The target was a DUF4097 family beta strand repeat protein from a Pseudonocardiales bacterium.

Target sequence: MRPLSVTALRVVLLTTSTLAIAGCGTRIGTTTAQNSYTITEPVTSLRIDNPVGNTEIEATDTNTVSVAEQLRYTGEPPQTRSPVSGGRLSLSYICPGILDVNSCSVTYVLKVPRRLAVQIDGKVGVTTLTGLAGPLTLTSSTGDIDATGLTSAMVTARAEAGTITLGFTAPPTTVDAQAQVGSVTVRLPAGTAYAVDAGSQVGSADVTLQRDPGSLHRVTAHSQVGSVRVENG

Starting binder sequence: SSRKTLKKLALLAIQYVKKGLSDEEIEEKTGELLVLVIKNEEDFEMFVEILKEEADEETAERIVRIAKKVLERN

The two are predicted to dock like this:
Amino acid sequence: MRPLSVTALRVVLLTTSTLAIAGCGTRIGTTTAQNSYTITEPVTSLRIDNPVGNTEIEATDTNTVSVAEQLRYTGEPPQTRSPVSGGRLSLSYICPGILDVNSCSVTYVLKVPRRLAVQIDGKVGVTTLTGLAGPLTLTSSTGDIDATGLTSAMVTARAEAGTITLGFTAPPTTVDAQAQVGSVTVRLPAGTAYAVDAGSQVGSADVTLQRDPGSLHRVTAHSQVGSVRVENG
Amino acid sequence: SSRKTLKKLALLAIQYVKKGLSDEEIEEKTGELLVLVIKNEEDFEMFVEILKEEADEETAERIVRIAKKVLERN
Repeated sequence: MRPLSVTALRVVLLTTSTLAIAGCGTRIGTTTAQNSYTITEPVTSLRIDNPVGNTEIEATDTNTVSVAEQLRYTGEPPQTRSPVSGGRLSLSYICPGILDVNSCSVTYVLKVPRRLAVQIDGKVGVTTLTGLAGPLTLTSSTGDIDATGLTSAMVTARAEAGTITLGFTAPPTTVDAQAQVGSVTVRLPAGTAYAVDAGSQVGSADVTLQRDPGSLHRVTAHSQVGSVRVENG
Repeated sequence: SSRKTLKKLALLAIQYVKKGLSDEEIEEKTGELLVLVIKNEEDFEMFVEILKEEADEETAERIVRIAKKVLERN
């Protein structure tokens, strides 16, 4: 329990699943558990560091952040932290021991205020965002980034190996999407012309929406190996 | 780890070889991912299988050597 005036109402629902050997397809000794809590202190920005696991964020019209942590581990559970300082909520965890015997991962499932600024640093796993309106900075090492229903003015997405899909419902000001190995798709509202810088070193780049090099709506989409699409939709 | 995740890591390592990075540079860029993604012998065998499917023998063997070095240290 955190002792600070920053208010984190934490409801812990611990579900321990020890799967029987006859259960087929599951590892012996794998435990799953879920922690759920609500951040009621005002939050204007969110940082998530997720080394192994998925991150799912859905925008809401409320002023609170709802966090569900889905833990999966053998041996000791992940040690999660969720401090709030200066209006910034930071989610991270440590897996106990070097190479916890088999696996240690966290899937974050959040519901957040629509205008929250979000930074996600992932290593292994899928990042899925829906309906956000604040600035986004999304990085992944191996895993897909899928952010849709966006009204954000500024989005940066980088993946080492994975597919980046960004879908906007209002014209952004700045989009920068880059992959080393993987496809990049940026979908933007029709009725606006965009300044587009799109390319692929090994693969194709297709821009099928209205372009205007002088537009204040700038879209950069690149991949080293893979396809790039910038389109209405 | 899933085959899909192992494939992404394999393709990334292959790309670094094609870009001309040294063994030390590839080790630095992929080492943490190798440890996080390859958790057991089954994962490693699948990683090697994917490398052989996606790269020539020399490239695959080189990446296997780098992976073994990293995994043996951890």

Every structure and outcome here came from computation, with no binding measured in the lab.

## Round 1: E32N and L36F

In the starting design, the first template, E32 on helix 2 formed a salt bridge with target K123, while L36 lay against target V52, K123 and V124. With E32N and L36F, predicted binding was weaker. The variant had no reliable placement on the target. Losing the charge pair or crowding the valines could each have been responsible.

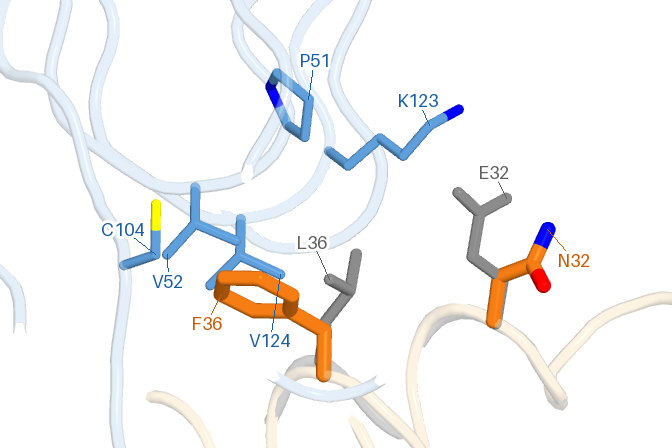
L36F and E32N overlaid on the earlier pose near target V52, K123 and V124, with old side chains gray, new ones orange and target residues blue. Each close-up shows one of several predicted models, with close polar atoms joined by dashes; the text follows the consensus of the predictions, so the two can differ.

## Round 2: L33V

L33V shortened a helix 2 leucine that rested on target S141. It came out behind in the prediction. The binding position became uncertain, perhaps because valine has less reach and suits a helix less well.

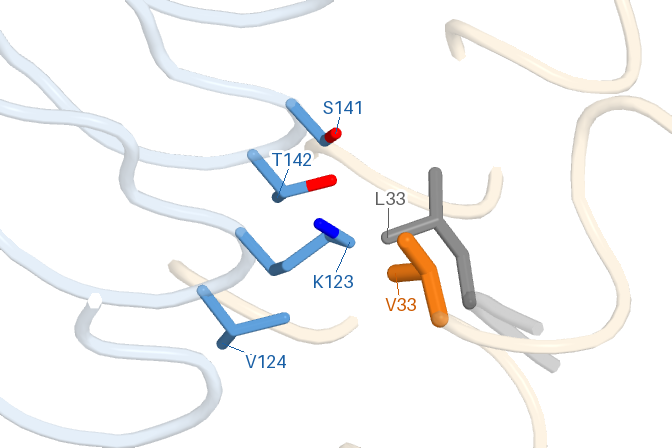
L33V near target S141 and T142.

## Round 3: K8H

K8H replaced a helix 1 lysine that touched target T142, A161 and G162 and paired with D144. Predicted binding was essentially unchanged, so the template stayed. H8 kept only A161 and G162, but binder K4 took over the D144 salt bridge and binder K19 gained a hydrogen bond to target Q224, possibly offsetting the loss.

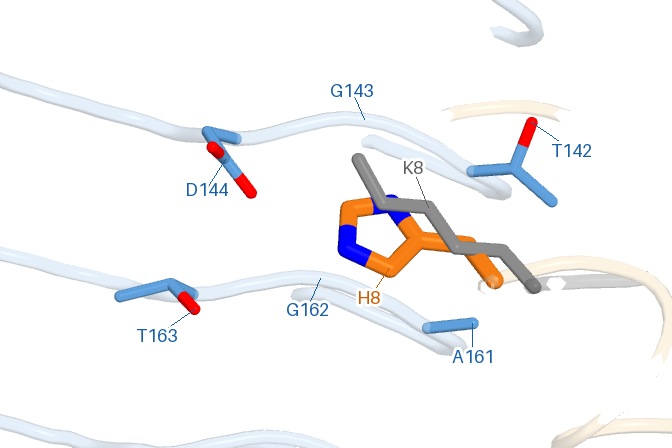
K8H near target D144, A161 and G162.

## Round 4: E32D and L33S

E32D shortened the partner of target K123, and L33S put a small polar group where leucine met target S141. The pair was far inferior by the score. No dependable complex emerged. Aspartate may have fallen short of the lysine, and serine offered little packing surface.

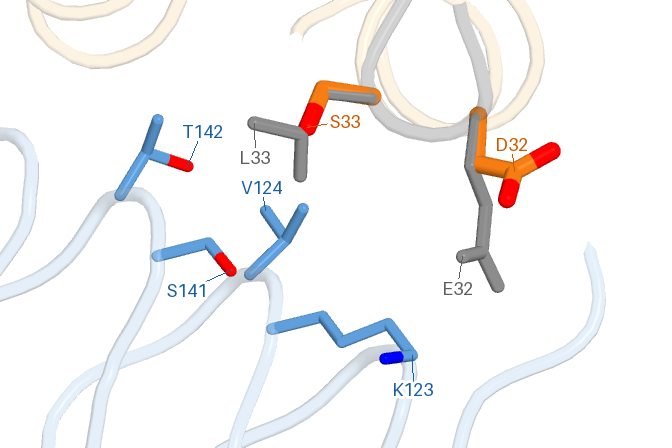
L33S and E32D overlaid on the earlier pose near target K123 and S141.

## Round 5: E32Q and K39S

E32Q removed the charge facing target K123, while K39S trimmed a loop lysine that grazed target V52, N102 and S103. Predicted binding weakened. The placement was again unsettled. Glutamine matches glutamate in length, hinting that the charge mattered, though K39S may have contributed.

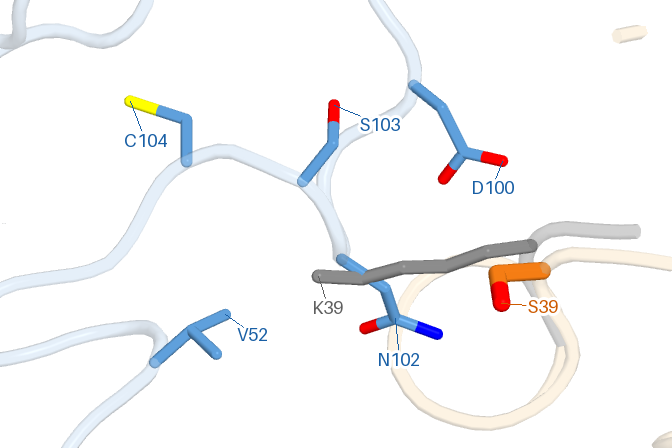
K39S near target V52, N102 and S103.

## Round 6: Q15F and L33V

Q15F replaced a helix 1 glutamine lying on target V181, and L33V again shortened the leucine on target S141. This variant came out ahead in the prediction and became the template. F15 spread across target Q180, V181, Q224 and V225, while V33 met T142. Since L33V alone had hurt, the gain probably came from the aromatic ring covering two exposed valines.

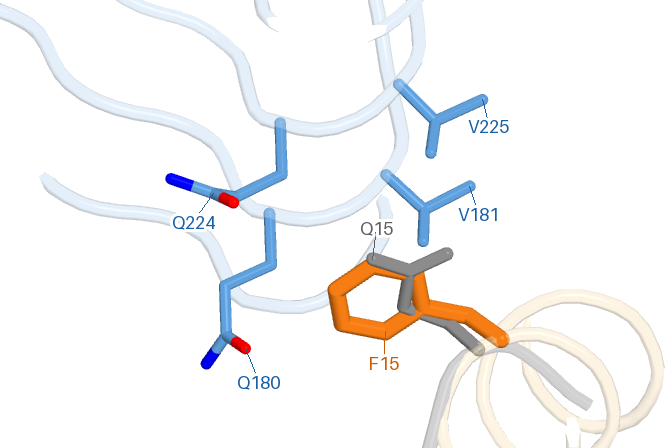
Q15F with target Q180, V181, Q224 and V225.

## Round 7: L11Y and V33Y

L11Y and V33Y put tyrosines where L11, on helix 1, now only brushed target V181 and V33 sat on target T142. The result was inferior by the score. The binder shifted to another pose, with Y11 skimming target T142 and Y33 hydrogen bonding to T163 and S183 while lying on V181, G182 and G226. The added bulk may have suited the earlier arrangement poorly.

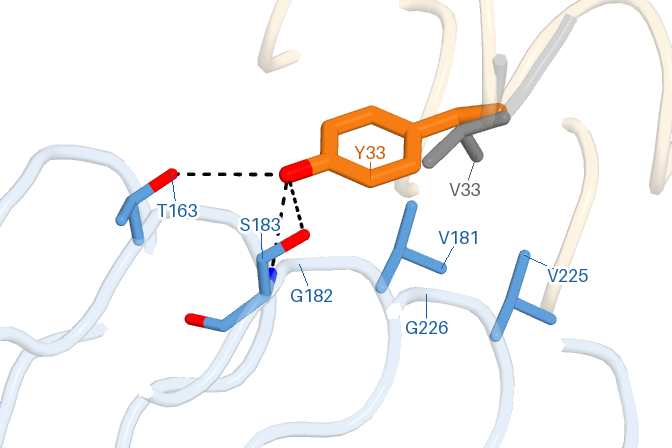
V33Y near target T163, V181 and S183, with the old binder overlaid on the new pose.

## Round 8: L9E and N74S

L9E changed a helix 1 leucine in marginal contact with target T142, and N74S changed the terminal residue, which had no stable target contact. Predicted binding was stronger, and both mutations entered the template. E9 formed a hydrogen bond to T142, while S74 stayed unengaged. A carboxylate likely suited the threonine hydroxyl better than leucine had.

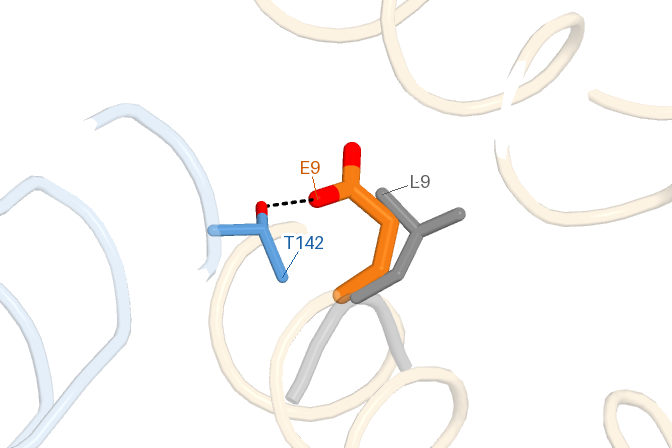
L9E beside target T142.

## Round 9: F15K and E32K

F15K and E32K installed lysines in place of the ring on target Q180, V181, Q224 and V225 and the acid paired with target K123. The design fell far behind in the prediction. It could not be placed with confidence, plausibly because one lysine covered the valines poorly and the other faced a like charge.

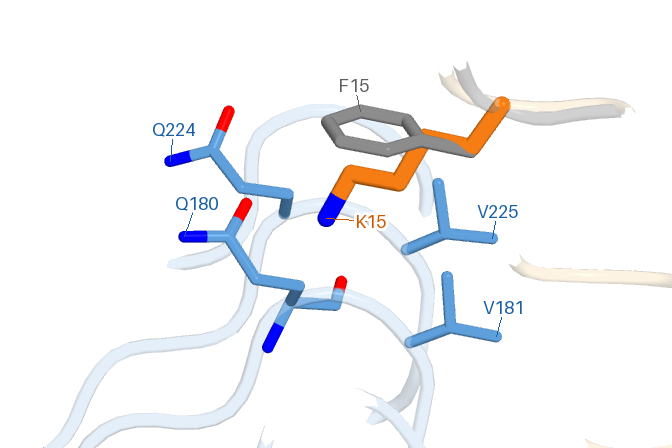
F15K overlaid on the earlier pose near target Q180, V181, Q224 and V225.

## Round 10: S74N

S74N restored the original terminal residue in place of a serine with no lasting target contact. By the score the two were about level, and the template kept S74. N74 found no partner either, which pointed to L9E as the source of the round 8 gain.

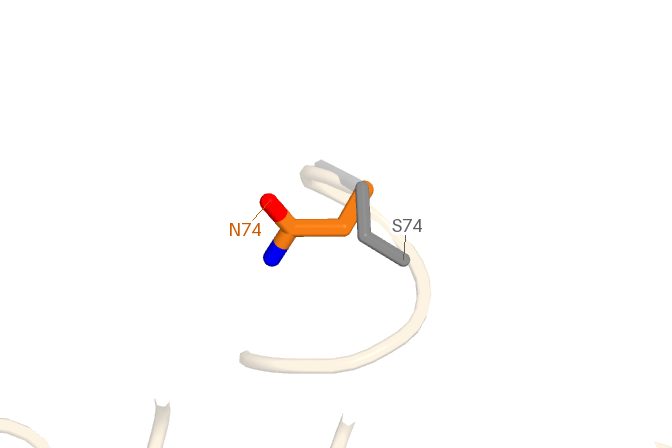
S74N, with no target residue close enough to draw.

## Round 11: K8R and E9L

K8R altered the lysine that paired with target D144 and lay along T142, G143, A161 and G162, while E9L replaced the hydrogen bond partner of T142. Weaker binding was predicted. R8 kept D144, A161 and G162, and binder K4 also reached D144, but neither R8 nor L9 held T142. The extra salt bridge apparently did not make up for that.

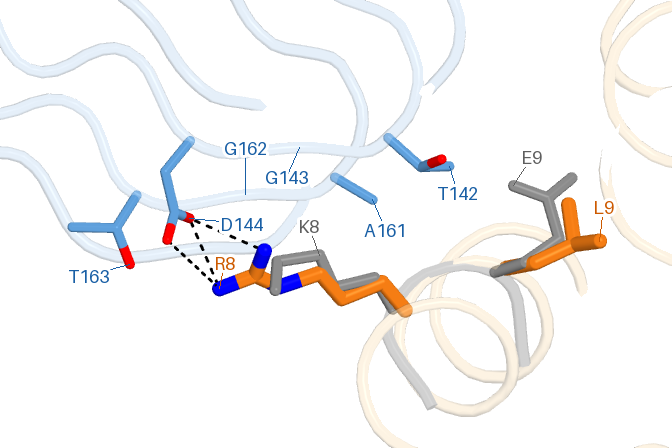
K8R and E9L near target T142, D144 and A161.

## Round 12: E9D and L11M

E9D shortened the acid bonded to target T142, and L11M swapped the leucine at the edge of target V181. They came out behind in the prediction. D9 still bonded to T142 and also pressed against it, M11 remained peripheral, and binder F15 lost target Q180. The shorter acid may have pulled helix 1 slightly out of position, though methionine's part was not separated.

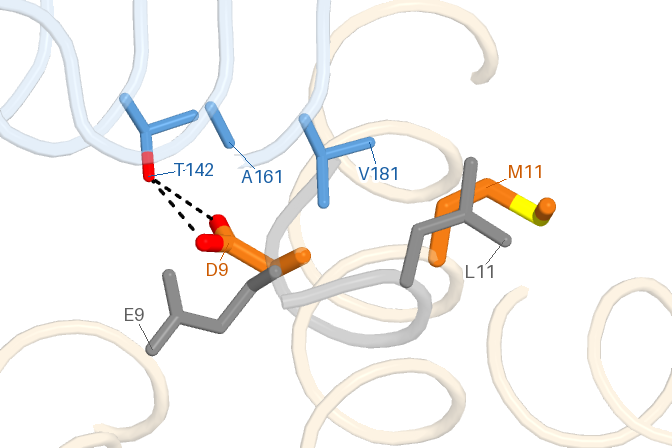
E9D and L11M near target T142 and V181.

## Round 13: E9Q and L11Q

E9Q and L11Q placed glutamines at the hydrogen bond to target T142 and the light contact with target V181. Predicted binding held about steady, leaving the template as it was. Q9 preserved the bond and Q11 still only grazed V181. This suggested that position 9 needed reach and polarity more than charge.

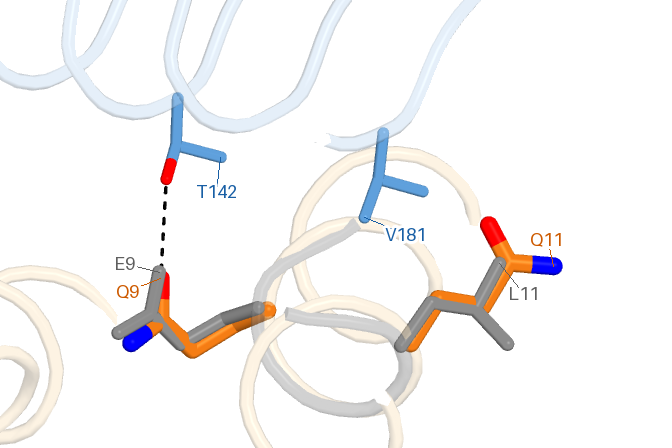
E9Q and L11Q near target T142 and V181.

## Round 14: L11F and K39L

L11F and K39L changed residues that only skimmed target V181 and S103, respectively. The variant proved far inferior by the score. It had no trustworthy docked position, and such faint original contacts did not explain so large a drop.

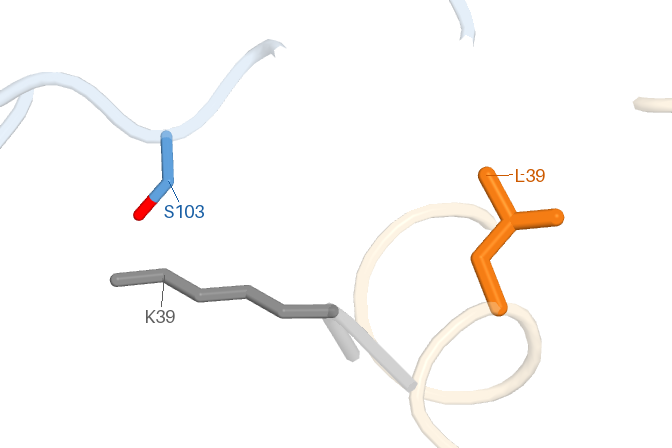
K39L overlaid on the earlier pose near target S103.

## Round 15: K8E and L12Y

K8E reversed the charge paired with target D144, and L12Y enlarged a helix 1 leucine resting on target E160 and A161. Predicted binding was much weaker. No convincing complex formed. Repulsion from D144 and crowding by tyrosine were both plausible causes.

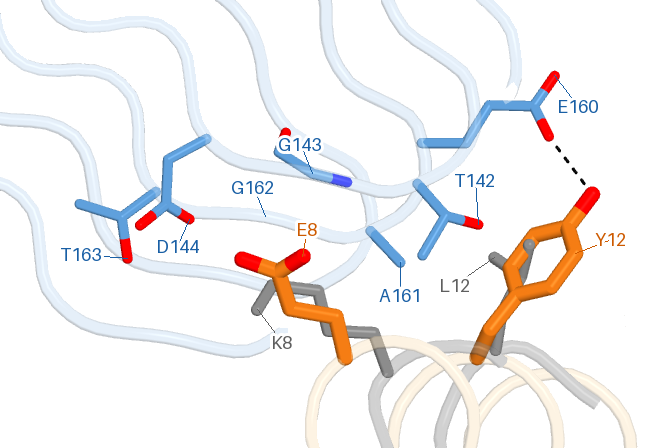
K8E and L12Y near target D144, E160 and A161.

## Round 16: F15Y and L36N

F15Y added a hydroxyl to the ring on target Q180, V181, Q224 and V225, while L36N replaced the leucine on target V52, K123 and V124. The pair landed far behind in the prediction. Y15 lost Q180, and N36 retained only V52. Nonpolar packing had thinned on both helices, so either mutation could have been costly.

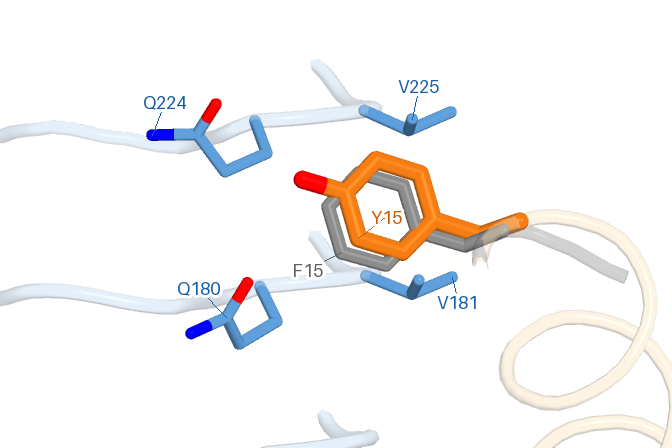
F15Y near target Q180, V181, Q224 and V225.

## Round 17: K8Q

K8Q neutralized the lysine that paired with target D144 and ran along T142, G143, A161 and G162. It was superior by the score and became the template. Q8 touched T142 and A161 and hydrogen bonded to D144, while binder K4 supplied the salt bridge. Histidine and arginine had also let K4 engage, so glutamine's advantage may have been keeping both T142 and D144 as well.

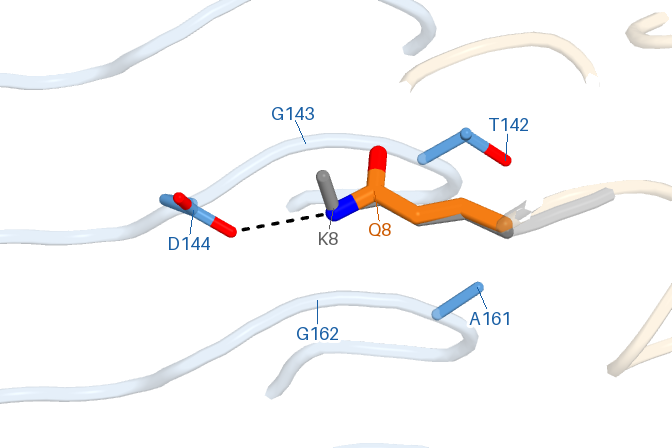
K8Q with target T142, D144 and A161.

## What the predictions favor

The round 17 design, carrying K8Q, L9E, Q15F, L33V and N74S, was the best overall. It finished far ahead of the start in the prediction, with a confidently modelled interface.

Final binder sequence: SSRKTLKQEALLAIFYVKKGLSDEEIEEKTGEVLVLVIKNEEDFEMFVEILKEEADEETAERIVRIAKKVLERS

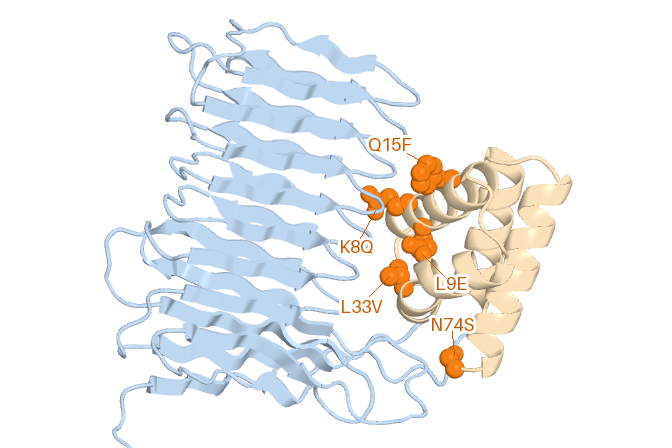
The final complex, with the target pale blue, the binder pale orange and side chains that differ from the start as orange spheres.

On binder helix 1, the predictions favored phenylalanine at 15 over the target's V181 and V225 loops, with Y16 hydrogen bonding to target Q180 and L12 resting on target E160 and A161. The polar patch at target T142 and D144 was best served by lysine at 4, glutamine at 8, and glutamate or glutamine at 9.

On helix 2, they favored keeping E32 opposite target K123, L36 against target V52 and V124, and V37 on V124. Position 74 mattered little.

The changes to avoid, mostly tested in pairs and so less certain individually, were replacing E32 or L36, placing an acid at 8, adding polarity at 15, putting aromatics at 11, 12 or 33, and replacing K39.